# Reading a Minibinder Interface on a Lysozyme-Inhibitor Domain

The target was a C-type lysozyme inhibitor domain-containing protein from *Sphingomicrobium*; proteins of this family are known for blocking lysozyme, an enzyme that cuts bacterial cell walls. The binder was a 74-residue minibinder. Every structure and every binding result described here came from computation, not from an experiment.

Target sequence: MKRNAFFLLPLLALATPAYATQGIACSATDDSGVVISLGSGTIPAPTWWANERVGEDWLRLDVGMRWIDDEVIRVMFVADDGVSRAGLLTAKSTGDWSYEGKLERDGIVIPMRCEPN

Starting binder sequence: MERYELDLEKDSKGKIILILIKYDEDDGDEVLKTKYFDFEEIKDLDDDELEEYISKYFPDVPVIPLLKNAIESL

Modelled complex:
Amino acid sequence: MKRNAFFLLPLLALATPAYATQGIACSATDDSGVVISLGSGTIPAPTWWANERVGEDWLRLDVGMRWIDDEVIRVMFVADDGVSRAGLLTAKSTGDWSYEGKLERDGIVIPMRCEPN
Amino acid sequence: MERYELDLEKDSKGKIILILIKYDEDDGDEVLKTKYFDFEEIKDLDDDELEEYISKYFPDVPVIPLLKNAIESL
Repeated sequence: MKRNAFFLLPLLALATPAYATQGIACSATDDSGVVISLGSGTIPAPTWWANERVGEDWLRLDVGMRWIDDEVIRVMFVADDGVSRAGLLTAKSTGDWSYEGKLERDGIVIPMRCEPN
Repeated sequence: MERYELDLEKDSKGKIILILIKYDEDDGDEVLKTKYFDFEEIKDLDDDELEEYISKYFPDVPVIPLLKNAIESL
């Protein structure tokens, strides 16, 4: 029987500012209809999950890199190989609990707005 | 399936910390291994130096191409 490893708490204390950004909803500001939901895992929550709205479904987007804080959102999505860059979401805080930026994917740039859920 | 994610944080002094995470995406994204890197120590490494440095901790082939794609996306 395989024993699961204990979670390992990071050296950073519970007082890290990152706790304020656990759920983020991003929508295109043009007529493309793109909607992406960003969330972090449970405690310990070292990874970020992303889902895109497709019709009535939410389809998982795989995250390869993320930098999310009170000033910026920067998330690189990866293809099914877990390596190849499939898209890049970038946004800057507007100072009113929201972010404005863009999603770059497949050679297309889609303007995006994100805000806390 | 085993996957990798690179998380970046900026500490209170403005230092960028890279957190490389290997996880099993099945059944709740179980974290298998985590390693912290100082961005200043790796940002100027060429491909061969980066591979040598990182492979000591993560010998899996997909980690280096992922790291390069992520750095190019900063």

The site on the target centered on a strand running from R60 to W67, flanked by the strand holding R74, M76 and V78 and by loops around P46 and V83. It mixed greasy side chains (M65, W67, M76) with arginines (R60, R66, R74, R85), and G64 offered a spot with no side chain.

The starting binder laid its strand 1 along the target strand, where the backbones of L6 and L8 hydrogen-bonded with those of G64 and R66. Around that core, binder R3 paired with target D62, D7 with R66, and D29 with R60. Helix 2 of the binder covered the neighboring surface through L66, N69, A70 and S73. Each variant below changed the current lead, meaning the best design up to that point.

## The loop before helix 2, the helix itself and strand 1

The first variant carried V61E, in the loop leading into helix 2. When this substitution was introduced, predicted binding to the target improved, and V61E was carried forward. Neither V61 nor E61 held a steady contact with the target, so the contacts do not explain the gain. The added negative charge may have suited an arginine-rich site at longer range.

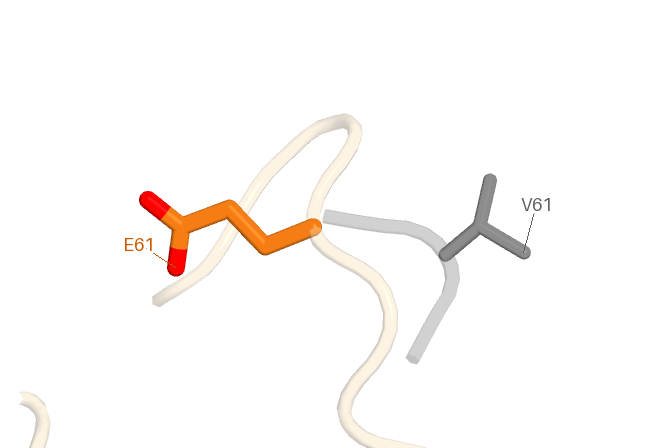
Close-up of V61E, with the old side chain in gray and the new one in orange, and the old binder laid onto the new pose; target residues would be blue, but none is close enough to be drawn. Each close-up shows one of several predicted models, with close polar atoms joined by dashes; some don't hold up in repeat predictions, and the text doesn't count them.

The next variant carried L66T, on helix 2. In this binder, the substitution was predicted to reduce binding greatly, and the lead stayed as it was. L66 had packed against target G64; T66 instead hydrogen-bonded through its side chain to the backbone of G82. Binder S73 gained packing on M76, but L6 lost M65, K10 lost W67 and E5 lost T47. Threonine is smaller and more polar than leucine, so it probably filled this greasy spot less well.

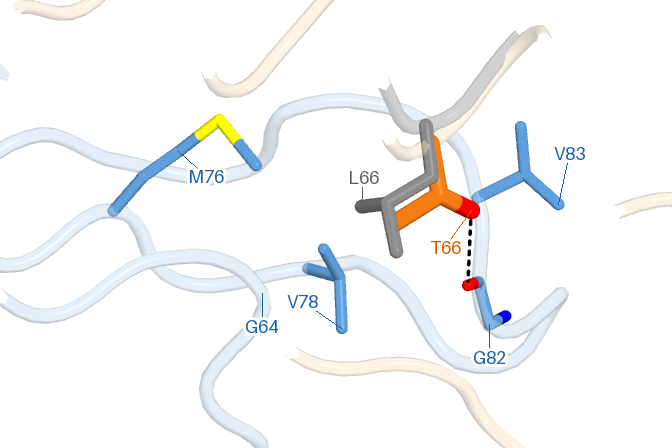
Close-up of L66T near target residues G64, M76, V78, G82 and V83.

L8M came next, in strand 1. According to the prediction, it made the binder worse at holding the target, and it was dropped. M8 kept everything L8 had: packing on target M65 and W67, and the backbone pairing with R66. The differences lay elsewhere, where binder E5 and Y23 both lost T47 while E25 gained packing on R60. These shifts hardly account for the result.

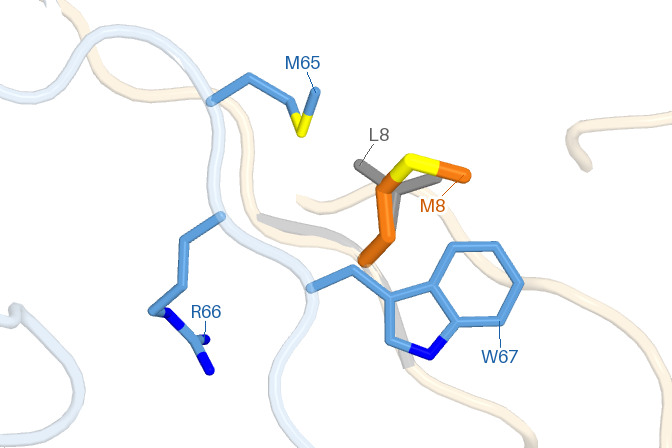
Close-up of L8M near target residues M65, R66 and W67.

A70V returned to helix 2. With this substitution in the current lead, binding to the target was expected to decline, so A70 was kept. Both side chains packed on target M65. Binder K10 gained a salt bridge with the target's E71, but S73 lost its side-chain hydrogen bond to R85, and E5 and Y23 lost T47. Valine is bulkier than alanine and may have crowded the helix against the target.

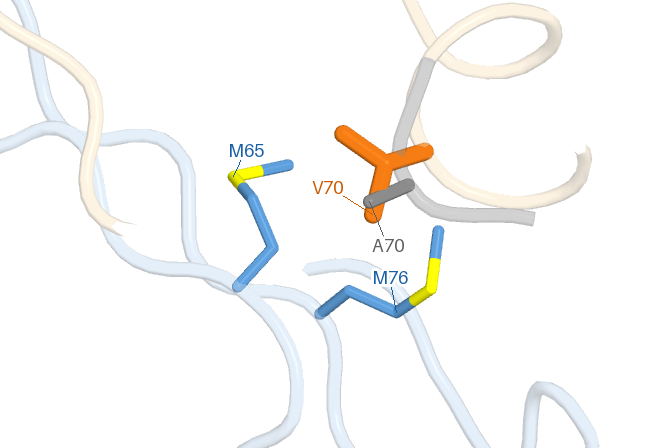
Close-up of A70V near target residues M65 and M76.

## Strand 1's center and the end of helix 2

L6E placed a charge in the middle of strand 1. In this binder, it was predicted to weaken binding severely, and the lead was unchanged. L6 had packed on target M65 while its backbone paired with G64 and R66. With E6, the model could not settle on a reliable arrangement, so no new contacts can be read. A likely reason is that a negative charge fits poorly against a greasy methionine.

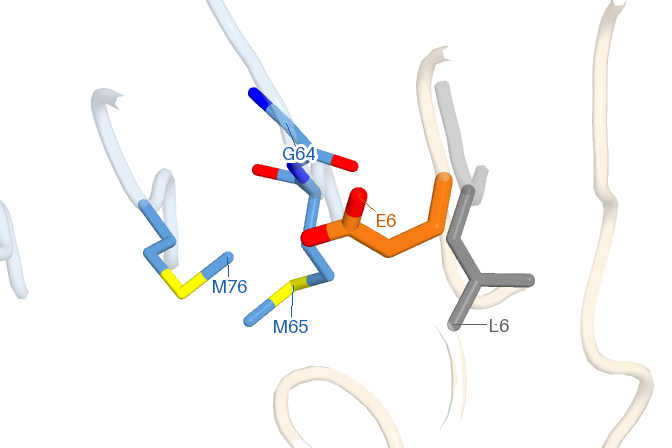
Close-up of L6E, laid onto the earlier design's pose, near target residues G64, M65 and M76.

S73Y changed a residue near the end of helix 2. The prediction made this variant worse at holding the target, and S73 remained. Y73 actually touched more: it kept the backbone hydrogen bond to R74, the side-chain hydrogen bond to R85 and the packing on L88, and added packing on M76 and R85. Elsewhere, binder V31 lost P46. Tyrosine's size may have cost more than its extra contacts repaid.

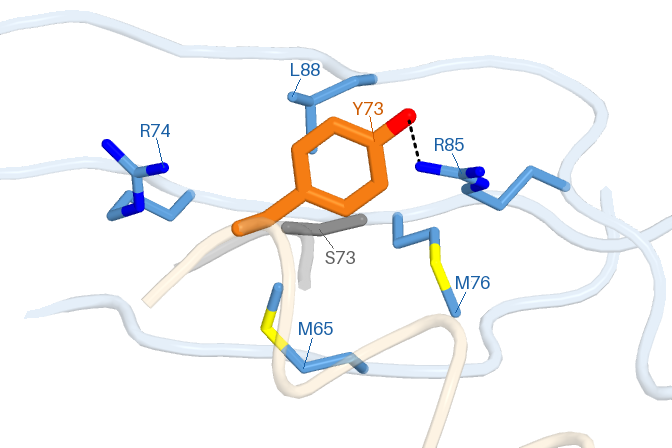
Close-up of S73Y near target residues M65, R74, M76, R85 and L88.

A70P revisited the position that packed on target M65. When it was introduced into the lead, computed binding fell sharply, and the substitution was set aside. The model gave no dependable placement for P70, so its contacts are unknown. Proline lacks the backbone hydrogen that helices use for hydrogen bonding, so it may well have disturbed helix 2.

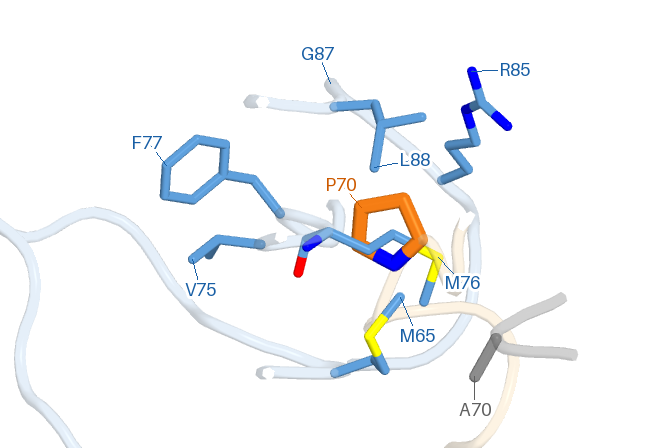
Close-up of A70P, laid onto the earlier design's pose, near target residues M65, V75, M76, F77, R85, G87 and L88.

G28A + L66D combined a loop change with one on helix 2. Together they were predicted to reduce binding drastically, and neither was kept. G28 had made no steady target contact, whereas L66 had packed on G64; the variant's own pose was too uncertain to interpret. Aspartate's charge would be a poor stand-in for leucine's greasy surface, but the pair was never separated, so the blame cannot be assigned.

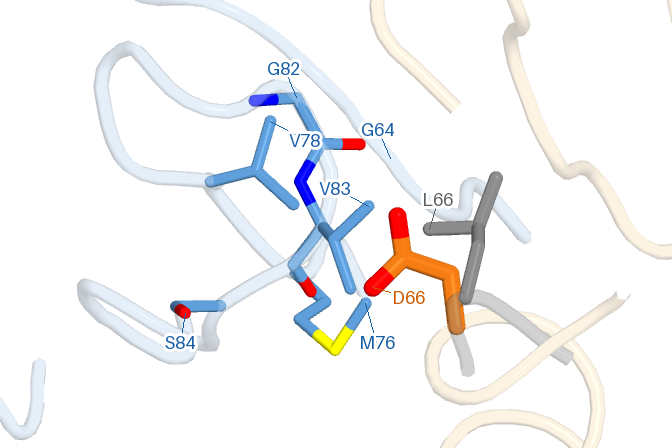
Close-up of L66D, laid onto the earlier design's pose, near target residues G64, M76, V78, G82, V83 and S84.

S73N + L74I altered two neighbors at the binder's C-terminal end. According to the prediction, the pair left the binder about as good at holding the target, and the lead stayed in place. N73 kept S73's hydrogen bonds to R74 and R85 and its packing on L88, and also packed on M76 and R85. I74 kept its packing on W67 and its backbone hydrogen bond to R74 but lost M65. Both changes were mild in size and polarity, which may be why little shifted, though opposing effects could be hidden.

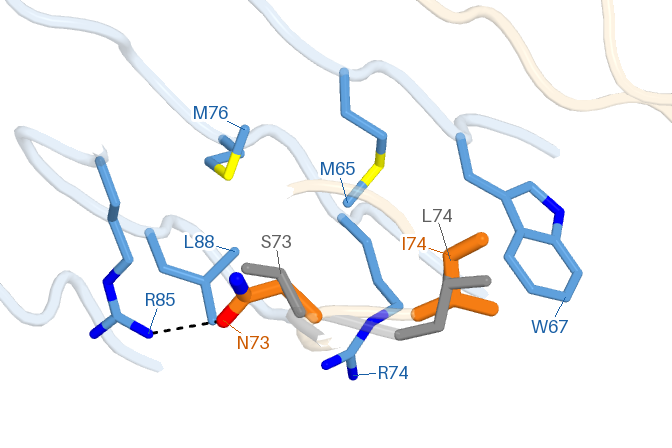
Close-up of S73N and L74I near target residues M65, W67, R74, M76, R85 and L88.

## The strand 1 core and its arginine partner

L6I + S73A touched strand 1 and helix 2 together. With both in place, binding to the target was predicted to improve, and both were carried forward alongside V61E. I6 retained the packing on M65 and the backbone pairing with G64 and R66. A73 kept only the backbone hydrogen bond to R74, giving up R85 and L88, while binder P65 lost V83. The variant improved despite fewer contacts. Alanine has no polar group to satisfy at the interface, which may have helped, but the pair's gain cannot be divided from this result.

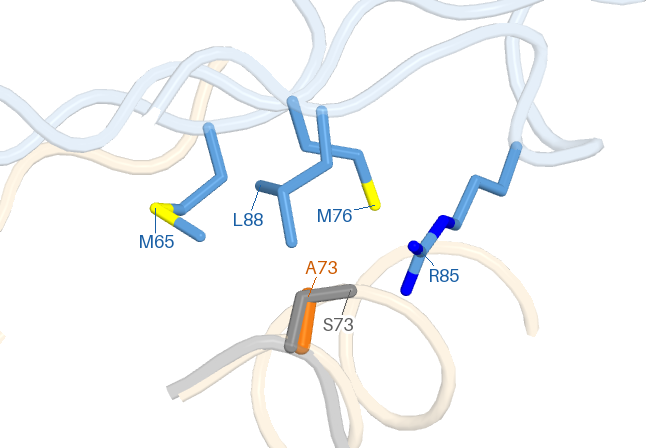
Close-up of S73A near target residues M65, M76, R85 and L88.

D7S, in strand 1, replaced an acid facing the target's R66. In this binder, it was not expected to alter binding noticeably, and D7 stayed. D7 had packed on R66 and formed a salt bridge with it; S7 packed there too and made a hydrogen bond instead. Binder R3 lost its hydrogen bond to the backbone of D80, and L74 lost its backbone hydrogen bond to R74. Binder E5 still had a salt bridge with R66, which may have softened the loss of charge.

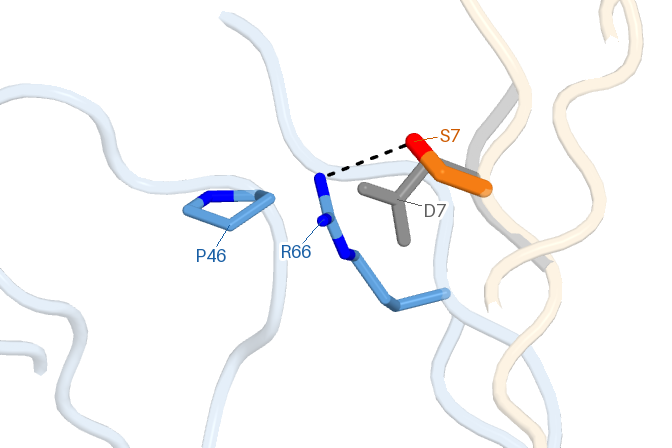
Close-up of D7S near target residues P46 and R66.

I6L + L8F changed two strand 1 residues at once. The prediction rated this binder worse at holding the target, and I6 and L8 were retained. Both new side chains kept their predecessors' contacts: L6 on M65, F8 on M65 and W67, with the backbone pairing intact. Binder E9 gained a salt bridge with R66, while K10 lost W67 and L74 lost its hydrogen bond to R74. The contacts alone do not show which substitution mattered.

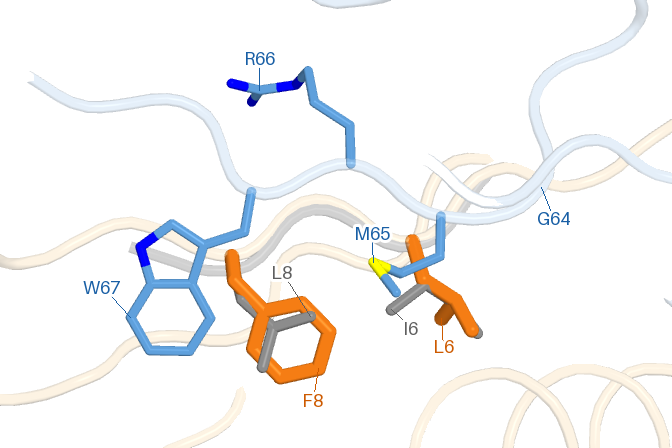
Close-up of L8F and I6L near target residues G64, M65, R66 and W67.

L8F was then tried alone. When it entered the lead, modelled binding held roughly steady, and L8 stayed. F8 again packed on M65 and W67 and paired with R66 through its backbone; only L74's backbone hydrogen bond to R74 disappeared. Phenylalanine is also greasy, and its aromatic ring probably suited W67 well enough. Set beside the previous variant, this points to I6L as the costly part, at least with F8 present.

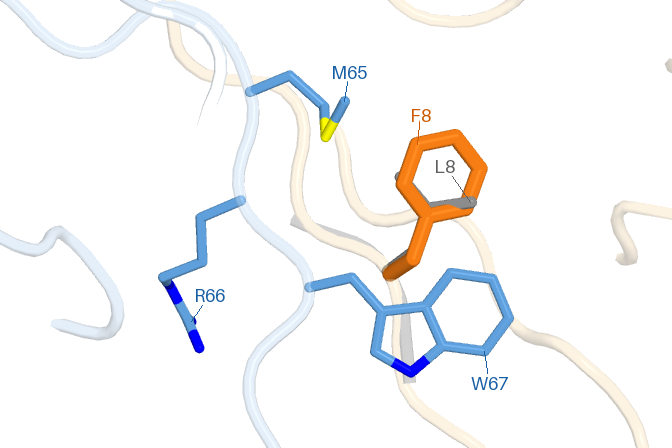
Close-up of L8F near target residues M65, R66 and W67.

## The helix 2 contact at G64 and the approach to strand 3

L66F enlarged the side chain over target G64. In this binder, it was predicted to cut binding heavily, and L66 was kept. F66 still packed on G64 and added V83, and binder A73 gained M76. However, E5 lost both its packing on V63 and its salt bridge with R66. The larger ring may have pushed neighboring parts of the interface out of place.

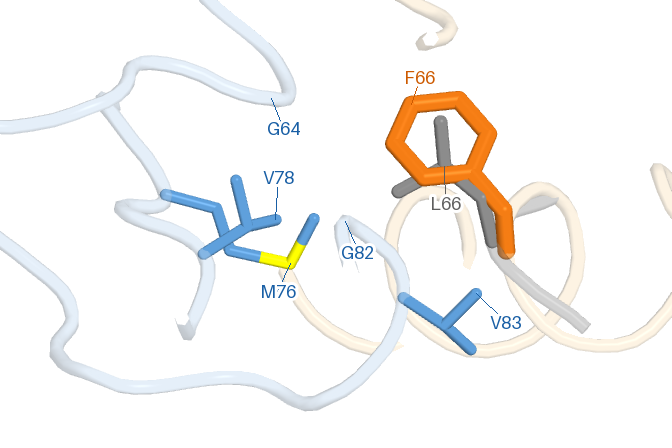
Close-up of L66F near target residues G64, M76, V78, G82 and V83.

D27E + K35Q paired a loop change with one in strand 3. According to the prediction, the two made the binder far worse at holding the target, and neither was adopted. None of the old or new side chains had a steady target contact. Nearby, though, binder D29 exchanged its salt bridge with R60 for contacts with T47, and R3 lost the backbone of D80 and came close to R60, a like charge. An indirect shift in charge pairing may have contributed, but which substitution caused it is unknown.

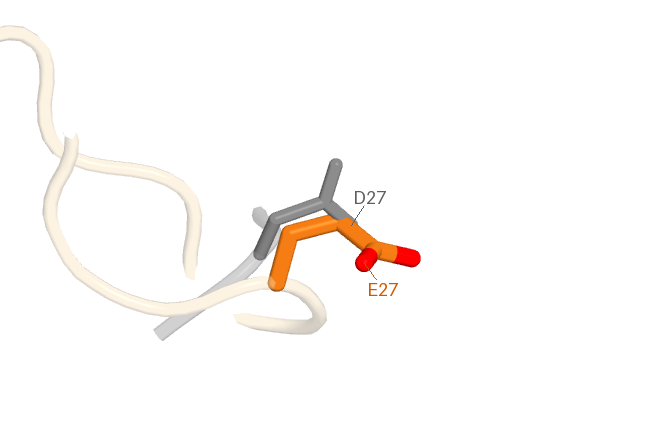
Close-up of D27E, with the old binder laid onto the new pose; no target residue is close enough to be drawn.

D29P acted directly on the start of strand 3. With this substitution in the lead, binding to the target was predicted to drop steeply, and D29 was retained. D29 had formed a salt bridge with R60; P29 had no steady contact at all. Binder R3 shifted its hydrogen bond from the backbone of D80 to that of V63, and L74 lost M65. Proline carries no charge, so it could not replace the pairing with R60.

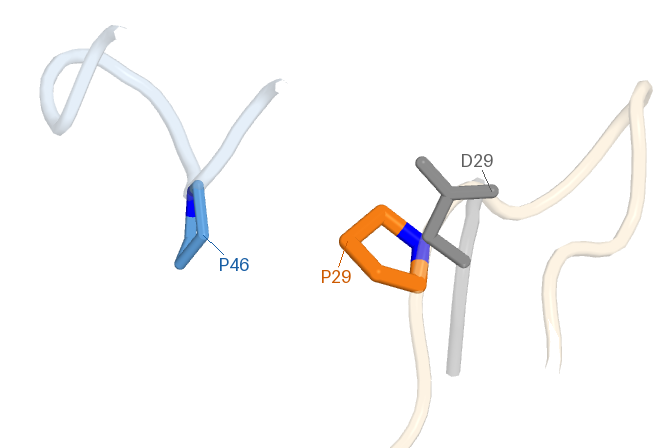
Close-up of D29P, with the old binder laid onto the new pose, near target residue P46.

## The complete interface

The best design overall carried V61E, L6I and S73A. It was predicted to bind far better than the starting binder, and its interface was modelled with confidence.

Final binder sequence: MERYEIDLEKDSKGKIILILIKYDEDDGDEVLKTKYFDFEEIKDLDDDELEEYISKYFPDEPVIPLLKNAIEAL

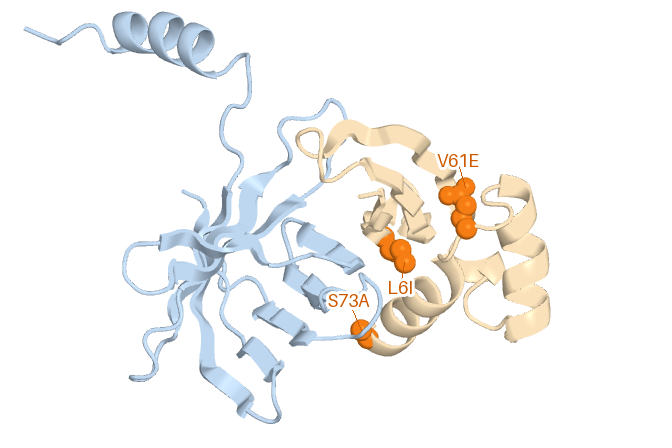
The whole final complex, with the target in pale blue, the binder in pale orange, and the side chains that differ from the start as orange spheres.

## What this target wants from a binder

The predictions favor a greasy strand 1 against target M65 and W67. Position 6 should be uncharged and hydrophobic, with isoleucine apparently preferable to leucine. Position 8 accepted leucine or phenylalanine about equally, while methionine fared worse despite keeping the same contacts.

On helix 2, position 66 calls for leucine: the smaller, polar threonine and the larger phenylalanine were both predicted to be costly, and aspartate failed in a pair. Position 70 favors small alanine over valine or proline. Position 73 disfavors bulky tyrosine; alanine and asparagine were acceptable in the pairs that carried them, though alanine's own share of the gain remains unproven.

Acids suit the target's arginines, but not equally everywhere. D29, facing R60, looks important, since proline there was predicted to be very damaging. D7, facing R66, could become serine with little change. Glutamate at position 61 was favored without a direct contact, a reminder that contacts do not explain everything. Finally, D27 and K35 are best left together as they are, because changing both was predicted to hurt badly even though neither touched the target.